Editing a nanobody against PsbP

The target is PsbP from Cyanobacteriota: MKRLFLLLLAGIAVSACSPGESVSQSTPSPASPTPLPSLPPPPTPLASPSPASPVSQTYRDPKGQFEISFPRGYTHKGTGTGVAFVSADQGFAGAVDYGSAEGSQLTSEQLETALKTEYQTRLQEVTWQATKVQPDGSVRIDWVGKDNNNNTLDAVSIVEQRGNTIYVLNLLGVNQPYQNYNQDAEAIVNSYRIQPGSPASPAPNASPASPQSSLQSPASQNSQDSQN

The starting binder is a 120-residue nanobody (VHH): EVQLVESGGGLVQPGGSLRLSCTTSTSISDYISTGWYRQAPGKQRELVASILSDDSTYYADSMKGRFTISRDNARNTVFLEMNNLTTEDTAVYYCNAFRFGPGGPITMYWGQGTQVTVSS

Structure prediction before any mutation:
Amino acid sequence: MKRLFLLLLAGIAVSACSPGESVSQSTPSPASPTPLPSLPPPPTPLASPSPASPVSQTYRDPKGQFEISFPRGYTHKGTGTGVAFVSADQGFAGAVDYGSAEGSQLTSEQLETALKTEYQTRLQEVTWQATKVQPDGSVRIDWVGKDNNNNTLDAVSIVEQRGNTIYVLNLLGVNQPYQNYNQDAEAIVNSYRIQPGSPASPAPNASPASPQSSLQSPASQNSQDSQN
Amino acid sequence: EVQLVESGGGLVQPGGSLRLSCTTSTSISDYISTGWYRQAPGKQRELVASILSDDSTYYADSMKGRFTISRDNARNTVFLEMNNLTTEDTAVYYCNAFRFGPGGPITMYWGQGTQVTVSS
């Protein structure tokens, strides 16, 4: 039960709840294939005003806390309090994680501070970039960093509280620029729904230069989840 | 702590074959994705193949049809079978594994690498 969200509520807790061990000699050489396309990485960078990638699979949290969808070629795995996902080329990854606010109601600044404090204790280094409170009250935090295995991270975190529950969506370019995955990230964010049986509107919208299709794959119902 | 240990590299002639192995220190079912990368001298590390937790596989286009990734869950081992090798396949080959860390950012682990040399 001791989750990122519980530590966020403390606001003062600096415990390293999840020490990343980087004792392996993994080189920090990112698998960034800047070269001629020996890899089929999806992202060709560009000033293309392309729409978000189509999604092909929907994950529905077994406790009904959220749903989220992924482009083709992604895999995902429920975590009991969220979901983890990764692209086929391993260059883009992320997670949803949620937990109790312990009866607290946090301001956007408190959510930001708690997330930053937690990540500074978990990452080898982190540099905060833009922070924006979004129209729905969620906080978007852009950052770059390194994990304890010398992987470079180019990341967006979206944190919000809904009722007594704090939700964090992390989107990470892993040894790759986040921008190589802009269309995938937009599709994932646009599909993200907190408490989908509720009238609340969860979606932190990427600025849609194009219509967001109502194309959301029906979820296959299936996940075992850890119950409280 | 997660440890990945590669083996099976060596010297092989063009047109030859090798099978690389990567043994993980924890259950392979704990990883959302495992894969093989390579880094030739003076080049960036590049993906060769990945196998996802649902057993789907992905290959870089230049490896498609020549290389096969697979896993043995009982032995906590990921394999790369490499066929019809050319001198352009000479590189250090790295195994990796992707795991979501408790309550935090996703974690990617790397092995130490094994050398493959294709030379006549």
């Amino acid at each position: 039960m001791k989750r990122l969200f519980l530590l966020l509520l403390a606001g003062i807790a600096v415990s390293a709840c999840s020490p990343g061990e980087s004792v392996s000699q993994s080189t920090p050489s990112p698998a960034s294939p800047t070269p001629l396309p020996s890899l089929p990485p999806p992202p060709t960078p560009l000033a293309s005003p392309s729409p978000a990638s189509p999604v092909s699979q929907t994950y529905r949290d077994p406790k009904g806390q959220f749903e989220i969808s992924f482009p083709r070629g992604y895999t995902h795995k429920g975590t009991g309090t969220g979901v983890a996902f990764v692209s086929a080329d391993q260059g883009f990854a992320g997670a949803v994680d949620y937990g109790s606010a312990e009866g607290s109601q946090l301001t956007s600044e408190q959510l930001e501070t708690a997330l930053k404090t937690e990540y500074q204790t978990r990452l080898q280094e982190v540099t905060w970039q833009a922070t924006k409170v979004q129209p729905d009250g969620s906080v978007r935090i852009d950052w770059v960093g390194k994990d304890n295995n010398n992987n470079t991270l180019d990341a967006v975190s979206i944190v919000e509280q809904r009722g007594n529950t704090i939700y964090v969506l992390n989107l990470l370019g892993v040894n790759q620029p986040y921008q190589n995955y802009n269309q995938d990230a937009e599709a994932i964010v646009n599909s993200y729904r907190i408490q989908p049986g509720s009238p609340a509107s969860p979606a932190p919208n990427a600025s849609p230069a194009s219509p967001q299709s109502s194309l959301q794959s029906p979820a296959s119902q299936n996940s075992q989840d850890s119950q409280n | 702590e997660v440890q990945l240990v590669e083996s099976g590299g060596g010297l092989v002639q063009p047109g030859g074959s090798l099978r690389l192995s990567c043994t993980t220190s924890t259950s392979i079912s704990d990883y959302i994705s495992t894969g093989w990368y390579r880094q030739a001298p003076g080049k960036q590390r590049e993906l060769v193949a990945s196998i996802l937790s649902d057993d789907s596989t992905y290959y870089a286009d230049s490896m498609k049809g020549r290389f096969t990734i697979s896993r043995d869950n009982a032995r906590n081992t990921v394999f790369l079978e490499m066929n019809n090798l050319t001198t352009e396949d000479t590189a250090v080959y790295y195994c990796n594994a992707f795991r979501f860390g408790p309550g935090g950012p996703i974690t990617m682990y790397w092995g130490q690498g094994t050398q493959v040399t294709v030379s006549s």

Residues are numbered sequentially along each chain, so the nanobody's positions do not follow a standard antibody scheme. All structures and binding outcomes here are computed, and none has been checked by experiment.

The site is a group of PsbP strands with neighbouring loops and a helix. In the starting model, the binder's CDR1 lies along target residues T75 to K77, F85 and V86. CDR2 and the nearby framework meet the target loop formed by A88, D89 and Q90, and Q90 makes hydrogen bonds with the binder's S33, Y37 and N96. CDR3 lays F98 and F100 across the strands and reaches the target's helical R122 at one side and its N149 and N151 at another.

Each trial makes one edit to the best design so far, called the parent, and is judged against it.

Trial 1. Would the G35K variant be preferred over the parent for engaging the target? Result: No, the parent is predicted to bind far better. In the parent, this CDR1 glycine only brushes the target's Q90. With lysine, the model cannot settle on a reliable binding position, so there are no new contacts to read. A likely reason is space: a long, charged side chain would have to fit where several binder residues already gather around Q90.

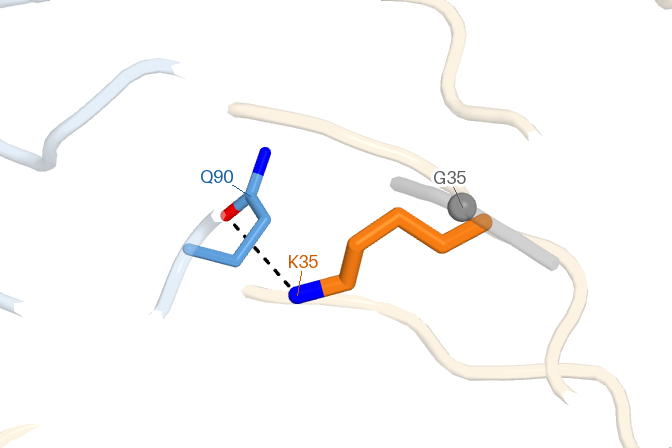
G35K beside the target's Q90, with the old side chain in gray, the new one in orange and target residues in blue. Here and below, any dashes link polar atoms that lie close in one sampled model; only those that persist from model to model count as bonds in the text.

Trial 2. Does L52R leave predicted binding unchanged? Result: Yes, essentially unchanged. The CDR2 leucine rests against the target's T75. Arginine keeps that contact and adds a hydrogen bond to the backbone of the target's G73, while the binder's S50 stops pressing against Q90. Arginine's long carbon stem can plausibly stand in for leucine, and the gain and loss may cancel. The parent keeps L52.

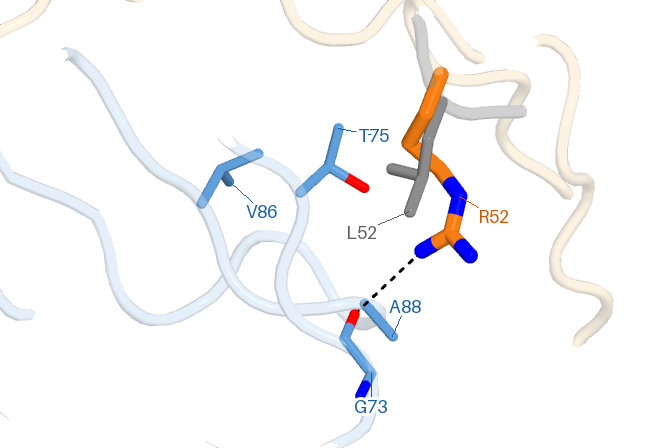
L52R with target residues G73, T75, V86 and A88.

Trial 3. Up, down or flat: where does predicted binding go after G103Y? Result: Flat. This CDR3 glycine hydrogen bonds through its backbone to the target's R122. Tyrosine preserves the bond and adds side-chain contact with the target's R3 and R122. However, the binder shifts, its I106 leaves the target's L172, and its M108 loses a backbone hydrogen bond to N149. The ring seems to buy contact in one place at a cost in others, and the edit is set aside.

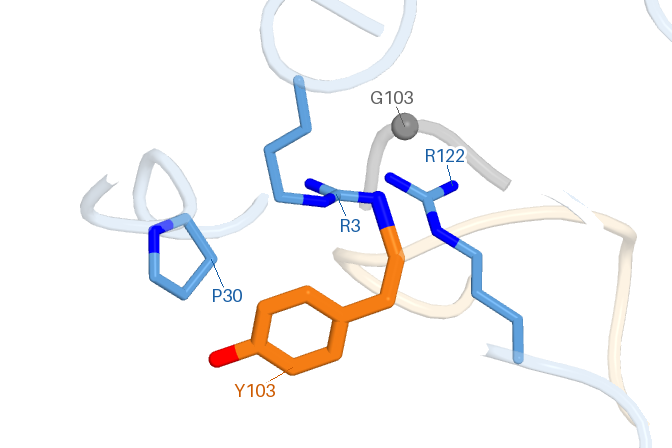
G103Y with target residues R3, P30 and R122, the old binder overlaid on the new pose.

Trial 4. Would Y109H hurt the binder's grip on the target? Result: No, binding is expected to hold about steady. The tyrosine near the end of CDR3 leans on the target's N149, and the smaller histidine hydrogen bonds to it instead. The pose moves, with the binder's I106 trading the target's L172 for A84. An asparagine can partner either a ring face or a polar group, which may be why the exchange is even. Y109 stays.

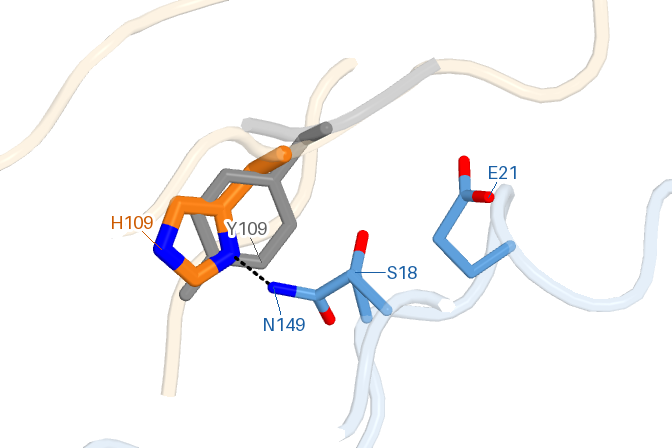
Y109H with target residues S18, E21 and N149.

Trial 5. In which direction does Y58R push predicted binding? Result: Downward, by a lot. The CDR2 tyrosine sits against the target's A88, and the arginine variant yields no trustworthy model of the complex. Alanine offers a small nonpolar surface, which probably suits a flat ring better than a flexible, charged chain. The parent is retained.

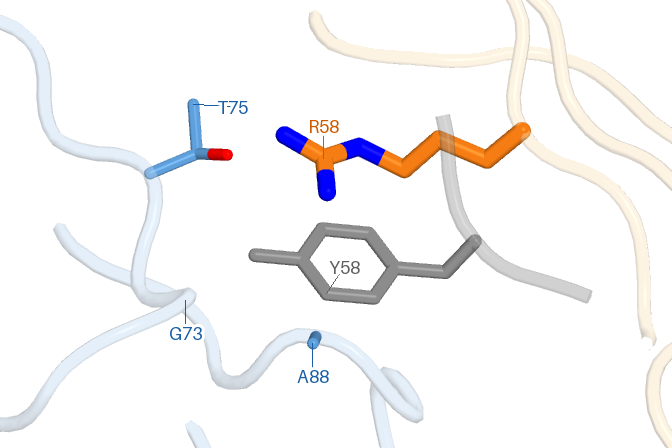
Y58R with target residues G73, T75 and A88.

Trial 6. Is the G103L variant expected to engage the target better than the parent? Result: No, the parent is predicted to bind better. Leucine lies against Y119 and R122 on the target's helix, but the backbone hydrogen bond that glycine makes to R122 is gone. The binder also shifts, and its I106 parts from the target's L172. Tyrosine at this position causes that same separation yet keeps the bond and breaks even, so the missing bond may be what matters here. Glycine stays.

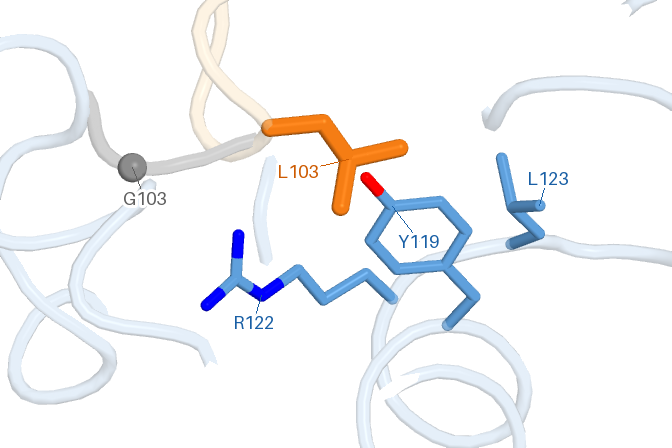
G103L with target residues Y119, R122 and L123, the old binder overlaid on the new pose.

Trial 7. Does S33W leave computed binding where it is? Result: No, it drops sharply. The small CDR1 serine hydrogen bonds to the target's Q90, whereas with tryptophan no dependable binding arrangement emerges. The edit removes the hydroxyl and puts the largest side chain into a close polar cluster, and either change could be responsible. It is not carried forward.

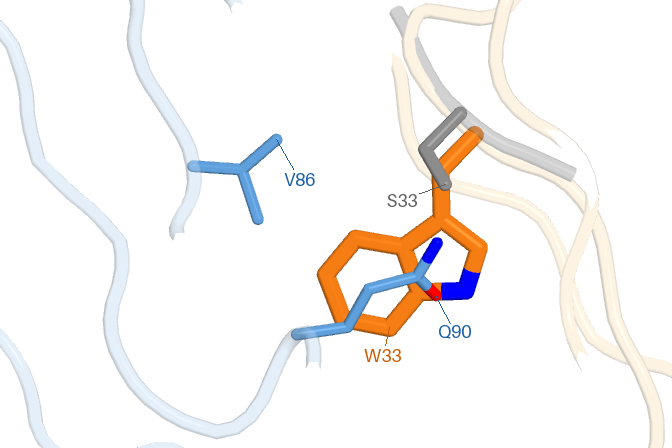
S33W with target residues V86 and Q90.

Trial 8. After Y58T, is predicted binding up, down or flat? Result: Far down. Threonine still touches the target's A88, as tyrosine does, but the pose changes and the binder's S33 now presses against Q90. Those contacts alone do not explain so large a fall. Together with Y58R, the result suggests that the broad aromatic ring helps seat the binder in a way neither replacement can. Y58 remains.

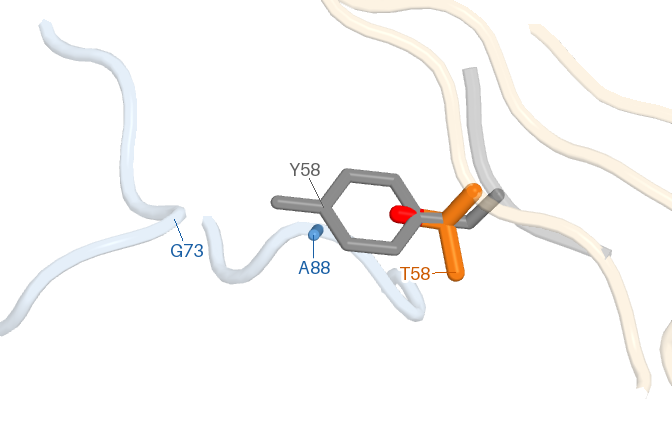
Y58T with target residues G73 and A88.

Trial 9. Would I32Y weaken the binder's hold? Result: Yes, severely, according to the prediction. The CDR1 isoleucine nestles among the target's strand residues T75, H76, F85 and V86. With tyrosine, the binder cannot be placed on the target with any confidence. A compact, branched hydrocarbon appears to fit this spot, and a longer, rigid ring with a polar tip may not. The parent keeps I32.

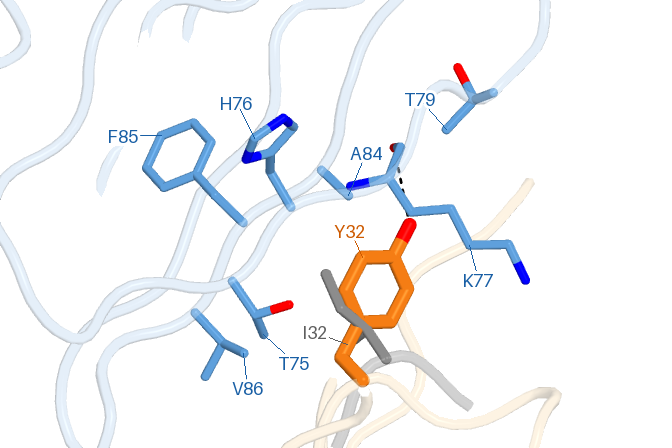
I32Y with target residues T75, H76, K77, T79, A84, F85 and V86.

Trial 10. Which way does P102G move predicted binding? Result: Upward. Proline and glycine at this CDR3 position both just graze the target's R122, and the only other change is that the binder's I106 loses contact with the target's L172. The contacts therefore do not account for the gain. Proline restricts the backbone while glycine frees it, so the loop may be able to relax into a more favourable shape. P102G becomes part of the parent.

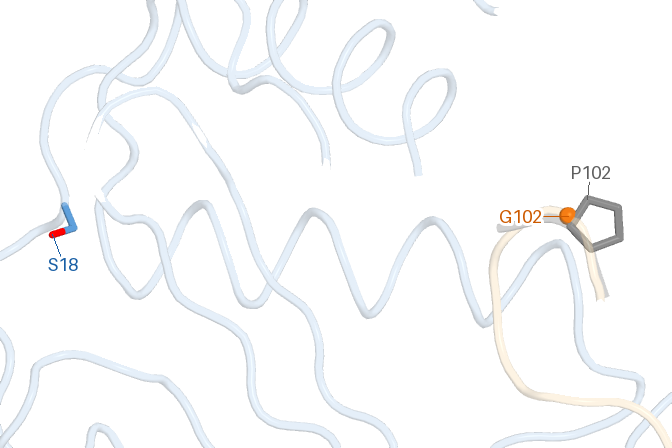
P102G with the target's S18.

Trial 11. Would the G104A variant be favoured over the new parent? Result: Yes, it is predicted to bind better. The CDR3 glycine makes faint contact with the target's D97, Y119, R122 and N170, and alanine makes similarly faint contact with L123. No firm new interaction explains the improvement. Position 104 now ends a run of glycines, and a methyl group may steady that very flexible stretch while adding little bulk. G104A is carried forward alongside P102G.

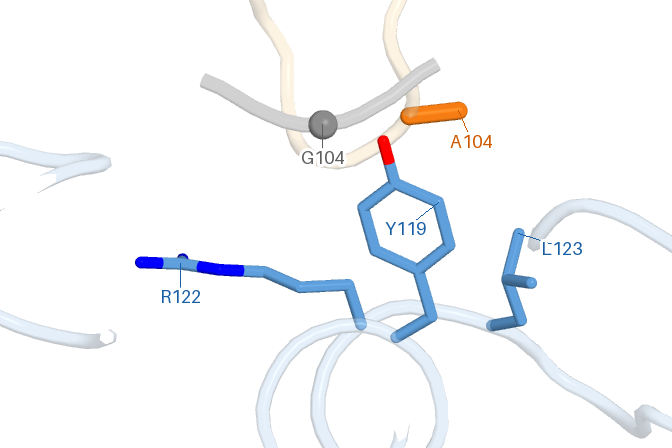
G104A with target residues Y119, R122 and L123.

Trial 12. Is predicted binding unchanged by G103K? Result: No, it goes down. In this parent, the glycine has only glancing contact with the target's R122. Lysine comes near the target's K2, L4, D97 and R122 without gripping any of them, and it forms no salt bridge with D97. A positive charge close to K2 and R122 may be unwelcome. None of the side chains tried here improves on glycine, which could also reflect a backbone shape that glycine adopts most easily. The edit is dropped.

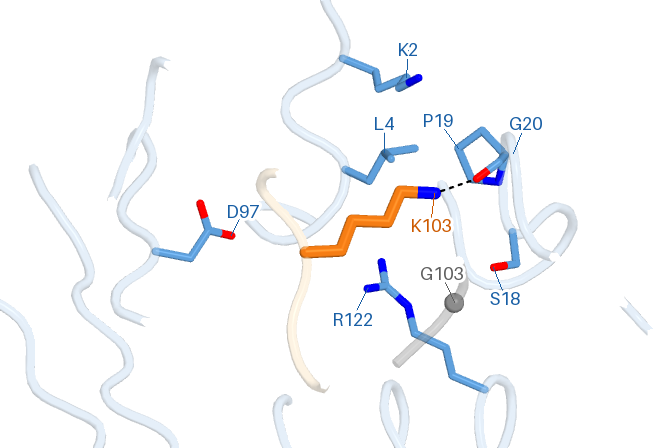
G103K with target residues including K2, L4, D97 and R122, the old binder overlaid on the new pose.

Trial 13. Up, down or flat: what is expected of binding after T34Q? Result: Flat. Both threonine and glutamine at this CDR1 position only skim the target's Q90. Although it lies between the sensitive binder positions 33 and 35, this side chain seems to contribute little to the interface, so a longer polar one makes no real difference. The parent keeps T34.

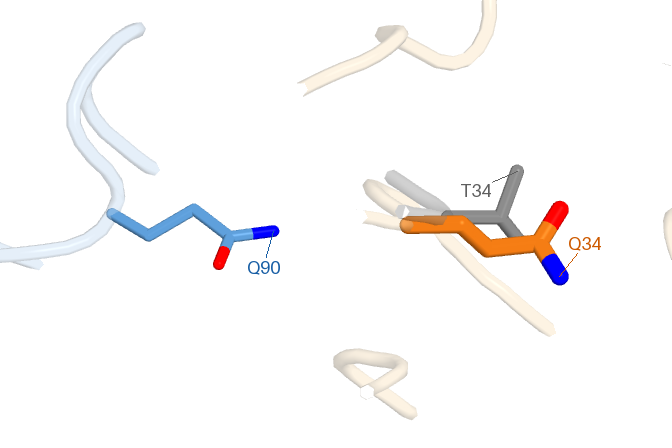
T34Q with the target's Q90.

Trial 14. Would P105L loosen the binder's grip? Result: No, it is predicted to improve it. The CDR3 proline contacts the target's Y119, N170 and L172. Leucine keeps Y119 and exchanges the others for R122 and W143. The rest of the loop responds too: the binder's F100 reaches the target's A95, and the backbones of its G101 and G102 hydrogen bond to R122. Leucine suits a surface of aromatic rings and arginine's carbon stem, and removing proline probably lets the loop lie closer to the helix. P105L joins the parent.

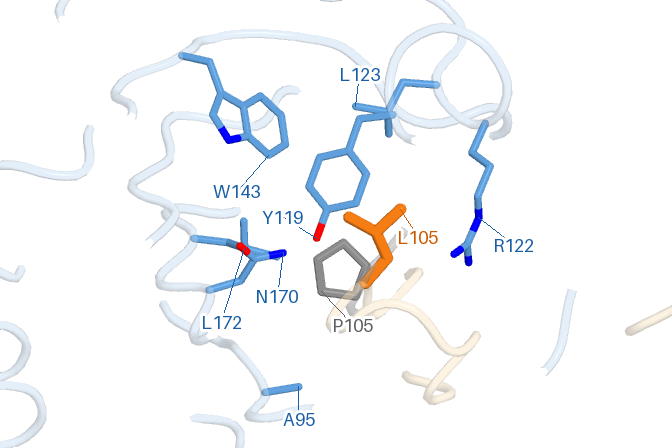
P105L with target residues including Y119, R122, W143, N170 and L172.

Trial 15. In which direction does G35S push computed binding? Result: Steeply downward. Like glycine, serine has only marginal contact with the target's Q90, but its neighbours are disturbed. The binder's Y37 loses its hydrogen bond to Q90, S50 loses its bond to the backbone of A88, and S33 comes away from V86. A new contact between the binder's I106 and the target's A95 does not compensate. Since both lysine and serine fare so badly, this position appears to leave no room for a side chain. G35 stays.

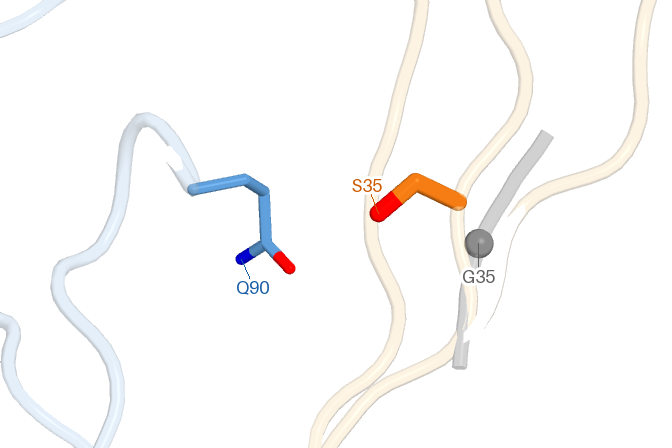
G35S with the target's Q90.

The best design carries P102G, G104A and P105L, all in CDR3. It is predicted to bind far better than the starting nanobody, and its interface is modelled with confidence.

Its sequence is: EVQLVESGGGLVQPGGSLRLSCTTSTSISDYISTGWYRQAPGKQRELVASILSDDSTYYADSMKGRFTISRDNARNTVFLEMNNLTTEDTAVYYCNAFRFGGGALITMYWGQGTQVTVSS

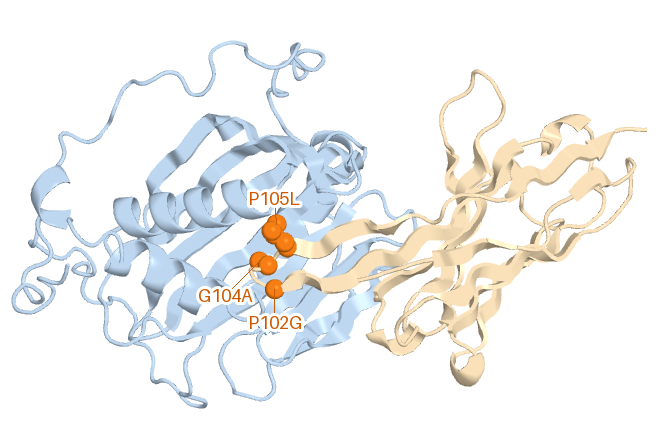
The whole final complex, with the target in pale blue, the binder in pale orange and the side chains that differ from the start as orange spheres.

What does this target want from a binder? Around its A88 to Q90 loop, the predictions favour a close, precise fit. The binder's S33, Y37 and N96 hydrogen bond to Q90, and S50 to the backbone of A88. Position 33 does best small and polar, 35 as glycine, and 58 as an aromatic ring against the target's A88 and D89. On the strands, the compact I32 covers the target's A84 and V86, with the binder's F98 and F100 providing broad nonpolar contact nearby. The binder's S29, M108 and W110 add hydrogen bonds at the edges, though these positions, like 37, 50, 96, 98 and 100, are not tested by any edit.

Near the target's helix, the predictions favour a pliable CDR3 that offers its backbone for hydrogen bonding. In the final model, the binder's G101 and G102 bond to R122, and G103 to D97 and Y119. The small A104 tucks against the target's A95, V168 and N170 while bonding through its backbone to D97 and N170, and L105 supplies a nonpolar side chain for Y119, R122 and W143.

The predictions argue against bulky rings at binder positions 32 and 33, even a small side chain at 35, loss of the ring at 58, leucine or lysine at 103, and proline at 102 or 105. Positions 34, 52 and 109 each tolerate the replacement tried, with no predicted gain in binding.